# Interface substitutions in a minibinder against a bacterial 3-hydroxyacyl-CoA dehydrogenase

The starting design was a helical, 77-residue minibinder modelled against a bacterial 3-hydroxyacyl-CoA dehydrogenase, or possibly one domain of it. All structures and effects on binding come from prediction and are at best plausible estimates, since nothing was measured.

Target: MSMNNHATAVVSPIESWQPSPQPTRPRHLRLVCTEPDPPQPVDQRWIERLTQSVVEVLAGHRAATTLVGSVSPVVFQALRSPSPDSRLSGGKVLSVRAQPLGTDSIEVAAVVGCPQRTRAVALRLHRRHGRWRCVCVLVL

Starting design: SEEERDEKIQEFLEELIEEIEDEEDRKDAADYLEAMLEDGHSPEEIIEIAREYGFFEMFDLDAEEVEEKLEEILESV

Co-folded model of the target and the binder:
């Protein structure tokens, strides 16, 4: 409705009128009642990198502290375990499939190529403050 | 001294966490701090980890503002 162009605008007499420079105007930062921002799309490459990092931590080849900003405290506690999972040593993420469950949860199924066989790793991601964090890890 | 610096950093982290409005986030941040201290990380190491791996952003903290406050505290040591 604000596109309702006011065709009744008064037209000035003809003159050598130059268009005024357009004022630079920031977007209305506080004049619009805003809905919460929509969820950000999850980057497939980010999921692959996260999964690879988790595999490396579980195998004892990466420090758990490198995941502080990417996992929940519950997962962080599990990753701090002193017992490396040798099944995952040398593991490489070959593919991931991400399945959203609503707007705030993603299930990830990863195929991890390990020296002796291929293994499955599952993650659950939850959205908080517009960012995704891993809240569950399962090695199959 | 290094001990005085570590004490100031730990106090800073504890105060920062207490200022987190969301109760679940506040508990999560406190659990992280406790876990890293239990693993033997010094407060200075914990700040470096937080800085590098996105701890402040995970809890919706303004990393630039955090660094400004930290700098002020360390200038007094």

The binder's second helix lay across target P73, F76 and R80, with its Y32 hydrogen-bonded to the target backbone at V68 and V71. Binder I49, Y53, F55 and M58 covered much of the target stretch from T65 to V71. Acidic binder residues formed salt bridges with the target's arginines: D22 and D25 with R128, D28 with R133, and E38 and D39 with R80.

Each step made substitutions in the best design so far and was compared with it.

## 1. D31S+I49M+Y53I+F55M

This variant was expected to be a much weaker binder than the starting design, and could not be placed reliably. Binder I49, Y53 and F55 had together covered target T65, T66 and V68, while D31 only grazed target P73. Reshaping three neighbouring hydrophobic side chains may have spoiled their fit.

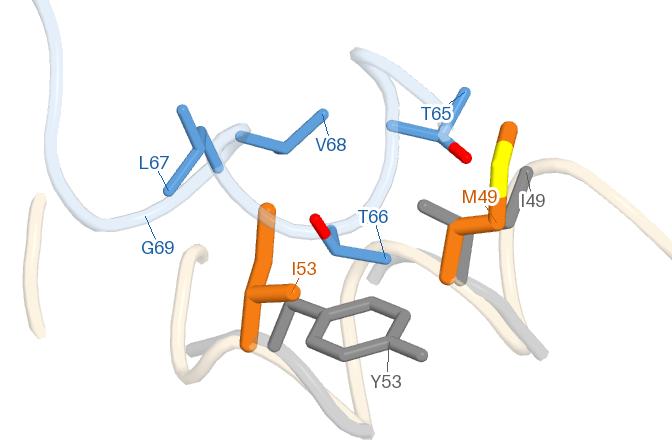
Y53I and I49M overlaid on the earlier pose near target T65 to G69, with old side chains gray, new ones orange and target residues blue. Dashes in these pictures mark polar contacts in a single prediction; the discussion ignores those that don't recur across predictions.

## 2. D28Y+F55S+D60P

The prediction was for a far weaker binder, with no dependable pose. Tyrosine could not replace the salt bridge from D28 to target R133, and serine offered little surface for target V68. Proline also constrained the binder loop that had touched target H129.

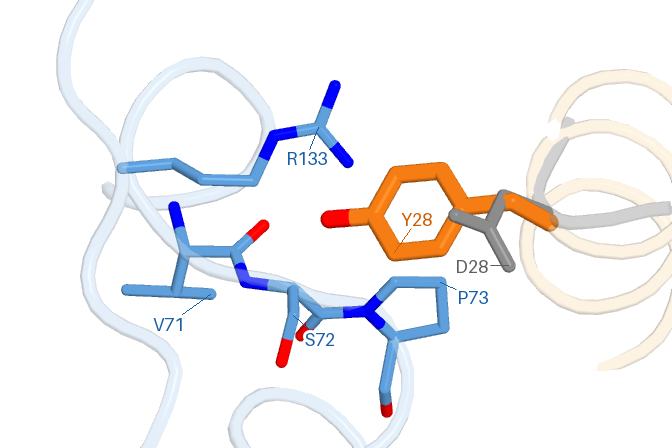
D28Y superimposed on the earlier pose beside target P73 and R133.

## 3. D25K+E38V+E57S

These substitutions were expected to give a much weaker binder, which docked differently. The original residues had engaged the target at R128 and H129 (D25), R80 (E38) and R131 (E57). Now K25 sat against the like-charged target R97, V38 met target R117, and S57 brushed target Q99. Removing three acids probably undermined the match to the arginine-rich site.

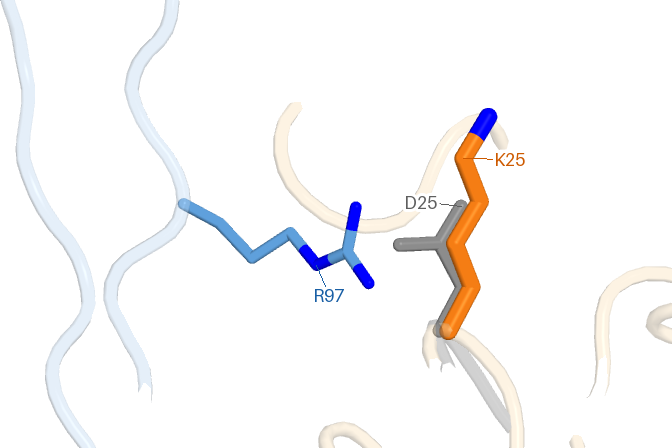
D25K near target R97, with the old binder laid onto the new pose.

## 4. D25E+D31E+A35S

A far weaker binder was expected, and its position was uncertain. D25E kept the charge but lengthened the side chain that had bridged to target R128 and H129, while A35S put a hydroxyl where alanine had met target F76 and R80. Charge alone was apparently not enough to preserve the interface.

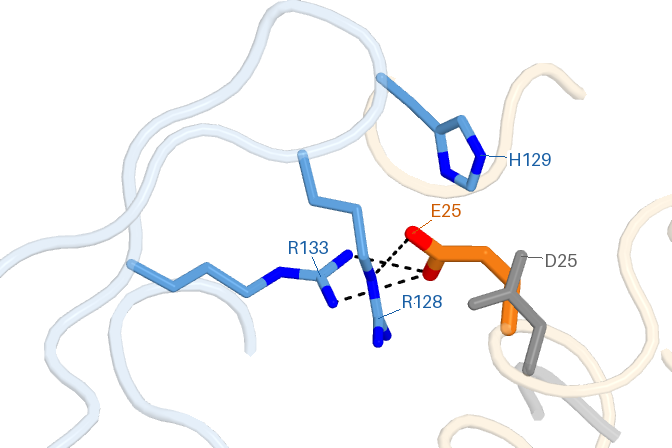
D25E with target R128, H129 and R133.

## 5. D22N+A35L+E57V+M58K

The variant was expected to be a much weaker binder and had no reliable pose. It removed acids beside target R128 and R131 and enlarged binder residue 35. Lysine also brought a positive charge where M58 had rested against target G69 to V71 and R133, plausibly repelling that arginine.

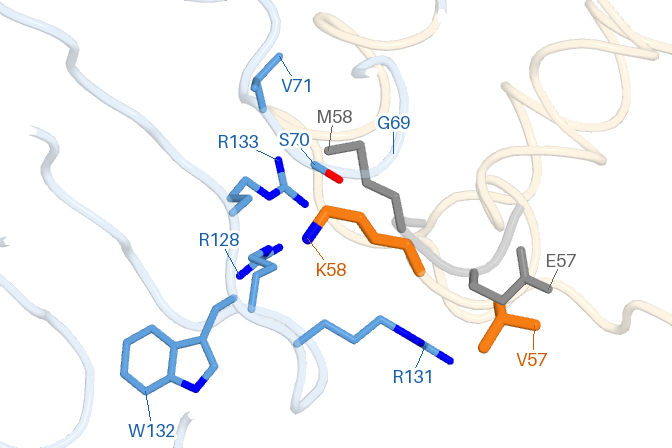
M58K and E57V overlaid on the earlier pose near target G69 to V71, R131 and R133.

## 6. I49A+Y53Q+M58Y

Modelling pointed to a far weaker binder, without a trustworthy placement. I49A and Y53Q reduced the nonpolar surface available to target T65, T66 and V68. A rigid tyrosine may also have fitted poorly where flexible M58 had followed the target loop.

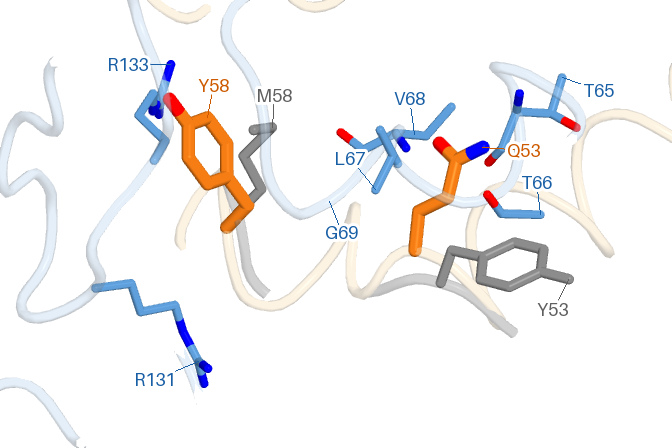
M58Y and Y53Q superimposed on the earlier pose near target T65 to G69 and R133.

## 7. Y32M+Y53N+E65D

This variant was expected to be a stronger binder and became the best design so far. M32 gave up tyrosine's hydrogen bonds and its contact with target S72, but stayed against target V68, P73 and F76, a nonpolar patch suited to methionine. N53 kept the contact with target T66 and the backbone hydrogen bond to target G69, and added a hydrogen bond to the backbone of target T65.

Binder residue 65 had no lasting target contact before or after, and M58 lost touch with target S70. All three substitutions were carried forward, their separate contributions unresolved.

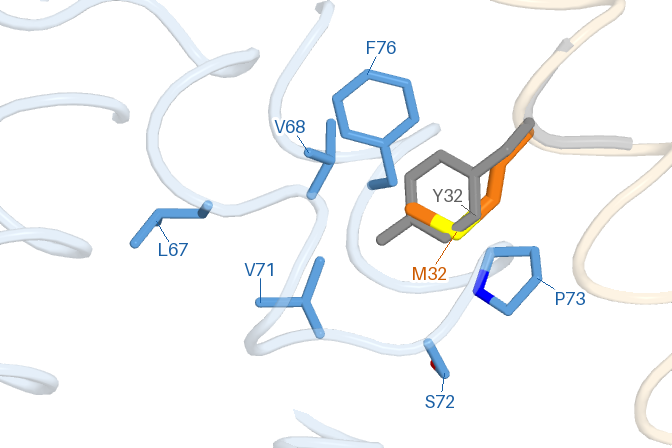
Y32M among target V68, V71, S72, P73 and F76.

## 8. D39L+I49V+D60E

Against the step 7 design, this was expected to be a much weaker binder, and it could not be positioned with confidence. Leucine could not form the salt bridge that D39 had made with target R80. Valine shortened the side chain facing target T65 and V68, and glutamate lengthened the one beside target H129.

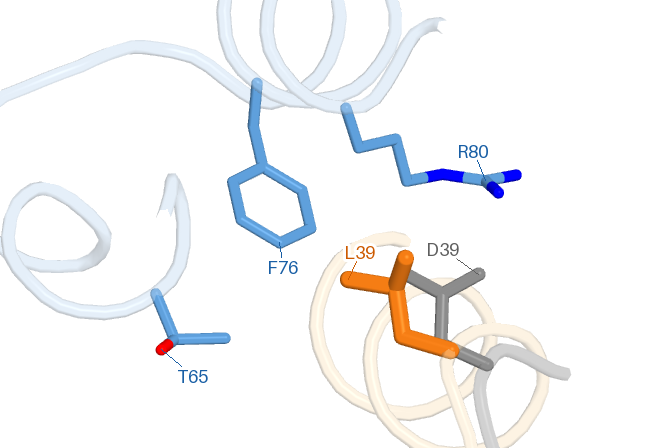
D39L with target T65, F76 and R80.

## 9. D25Q+I49V+G54M

A much weaker binder was predicted, with an unresolved pose. D25Q removed the charge paired with target R128, and I49V again trimmed a hydrophobic contact. Binder G54 had scarcely met target G69, but replacing a loop glycine may have strained the binder's backbone.

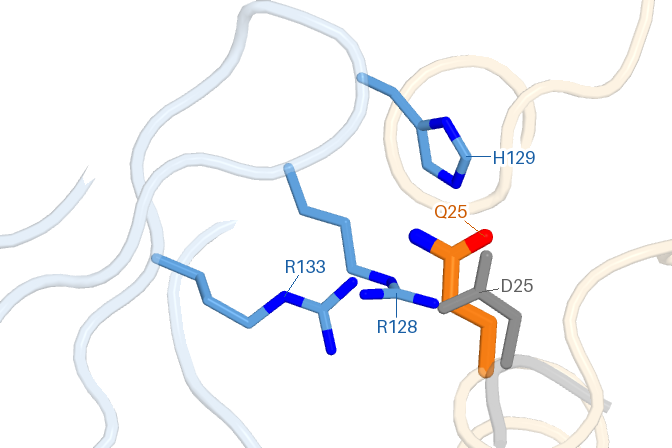
D25Q overlaid on the earlier pose beside target R128, H129 and R133.

## 10. D28L+A35N+I49Y+D60S

This combination was expected to be a far weaker binder and yielded no reliable complex. It removed the acids facing target R133 and H129 and placed a polar amide by target F76. Tyrosine may also have been too bulky for the space I49 had filled at target T65 and V68.

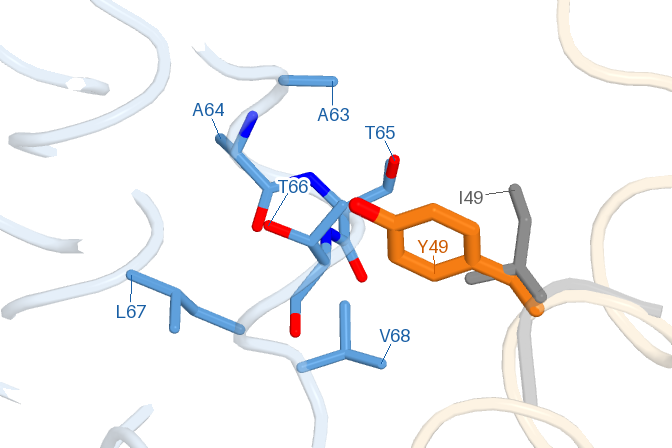
I49Y superimposed on the earlier pose near target A63 to V68.

## 11. D25N+D39Q+D60T

The expectation was for a much weaker binder, whose placement remained uncertain. All three acids became neutral, having previously met target R128, R80 and H129. The new side chains could still form hydrogen bonds, so lost charge pairing was a plausible cause.

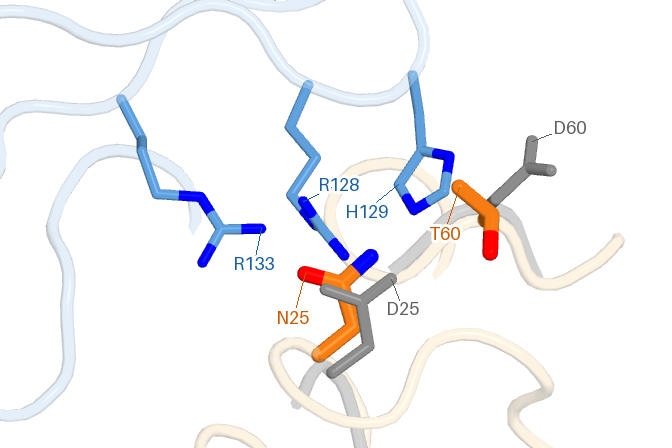
D25N and D60T overlaid on the earlier pose near target R128, H129 and R133.

## 12. F12L+D60Q+L61V+K69E

The result was expected to be a stronger binder, and it replaced the step 7 design as the best design so far. D60 had simply rested against target H129, whereas Q60 also hydrogen-bonded to it, perhaps helped by a longer side chain ending in an amide.

Binder positions 12, 61 and 69 made no persistent target contacts but could have acted through the fold, so Q60 could not be credited alone. Binder H41 lost its contact with target T65, and N53 lost its hydrogen bond to that residue. All four substitutions were retained.

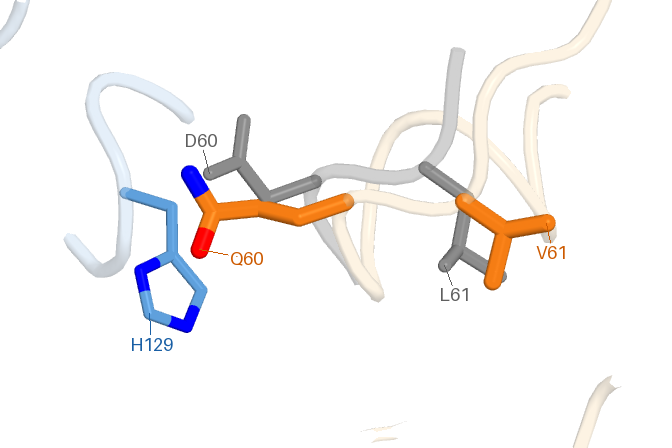
D60Q and L61V with target H129.

## 13. D22H+A35M+D39N+E57D

This variant was expected to be about as strong a binder as the step 12 design and was not adopted. H22 traded the salt bridge with target R128 for contact with target H129, and N39 held target R80 by a hydrogen bond instead of a salt bridge. M35 lost alanine's backbone hydrogen bond to target R80 but extended its contacts to target P73 and Q77. D57 gained a salt bridge with target R131.

Elsewhere, binder D28 switched from target R133 to R128, and Q60 lost its hydrogen bond to target H129. Gains and losses appeared to cancel.

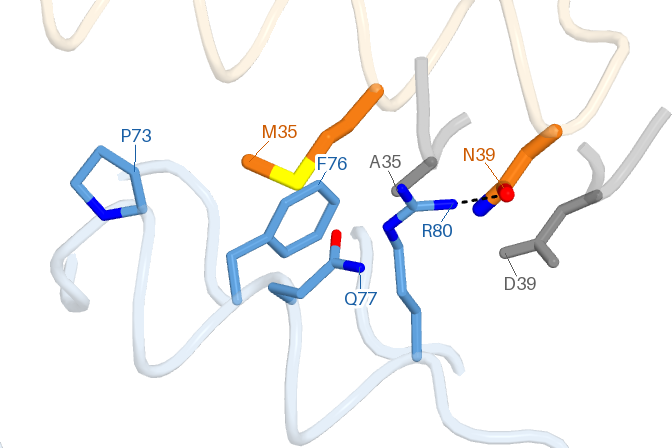
A35M and D39N with target P73, F76, Q77 and R80.

## 14. I49L+F55M+E57D

These substitutions were expected to make a far weaker binder, and the pose shifted. L49 still touched target T65, but M55 no longer held target V68, D57 left target R131, and binder A35 lost target R80. Since E57D had engaged that same R131 in step 13, its behaviour seemed to depend on the accompanying changes.

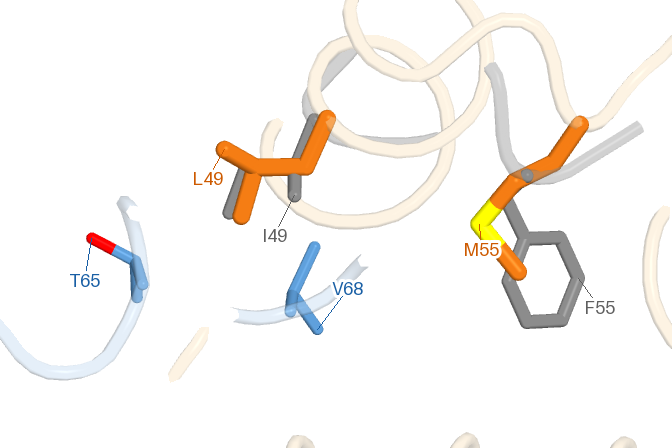
I49L and F55M near target T65 and V68, with the old binder laid onto the new pose.

## 15. M32F+A35E+D39Q+F55Y

A much weaker binder was expected, and no pose was well supported. M32F restored a ring facing target V68, P73 and F76, and F55Y added a hydroxyl to the ring beside target V68. D39Q removed one acid at target R80, while A35E introduced another, possibly too close to the nonpolar target F76.

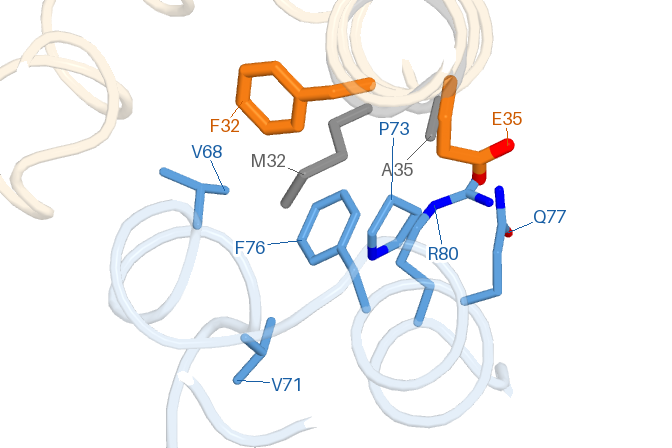
M32F and A35E superimposed on the earlier pose near target V68, P73, F76 and R80.

## 16. D31A+A35L+S42T+F55M

The variant was expected to be a far weaker binder, with a displaced pose. A31 gained contact with target P73, and L35 reached target Q77 but lost the backbone hydrogen bond to target R80. M55 remained against target V68, and binder position 42 still had no stable contact. Binder M36 and I49 both left target T65, and N53 moved from target T66 to V68, suggesting a looser hold on that segment.

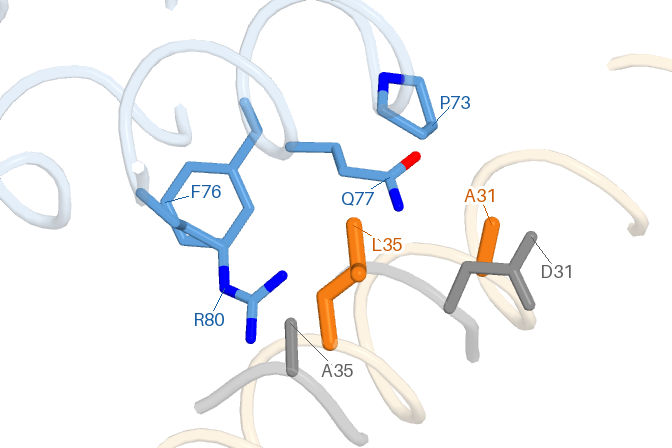
A35L and D31A with target P73, F76, Q77 and R80.

## Final design and what the target favors

The best design overall was that of step 12, carrying F12L+Y32M+Y53N+D60Q+L61V+E65D+K69E. It had a confidently modelled interface and was expected to be a much stronger binder than the start.

Final design: SEEERDEKIQELLEELIEEIEDEEDRKDAADMLEAMLEDGHSPEEIIEIARENGFFEMFQVDAEDVEEELEEILESV

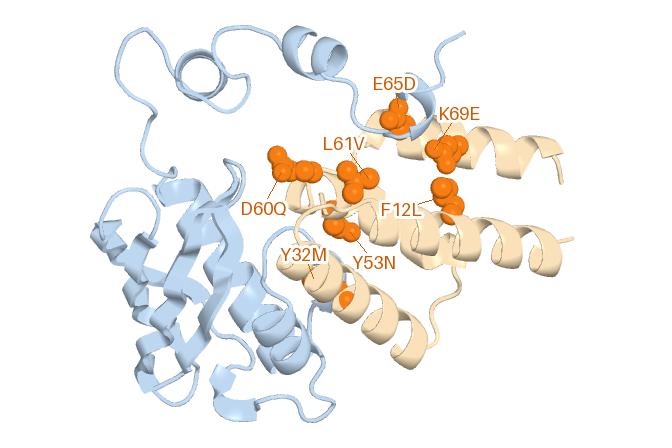
The final complex, with the target pale blue, the binder pale orange and side chains that differ from the start as orange spheres.

The predictions favored a nonpolar centre, with binder M32, A35, M36, I49, F55 and M58 covering target T65, V68, G69, P73 and F76. Around it they favored acids: binder D22 and D25 at target R128, D28 at target R133, E38 and D39 at target R80, and E57 at target R131. Amides suited binder positions 53 and 60, with asparagine beside target T66 and glutamine at target H129. Binder H22, M35, N39 and D57 were tolerated as a group.

The predictions argued against placing lysines near the target's arginines, or removing several of the acids without compensating contacts. Every variant that altered binder D25, D28, I49, F55 or M58 was expected to be a much weaker binder, even when that substitution was conservative. Because no substitution was tested alone, these positions were the most prudent to preserve, although none was shown to be essential by itself.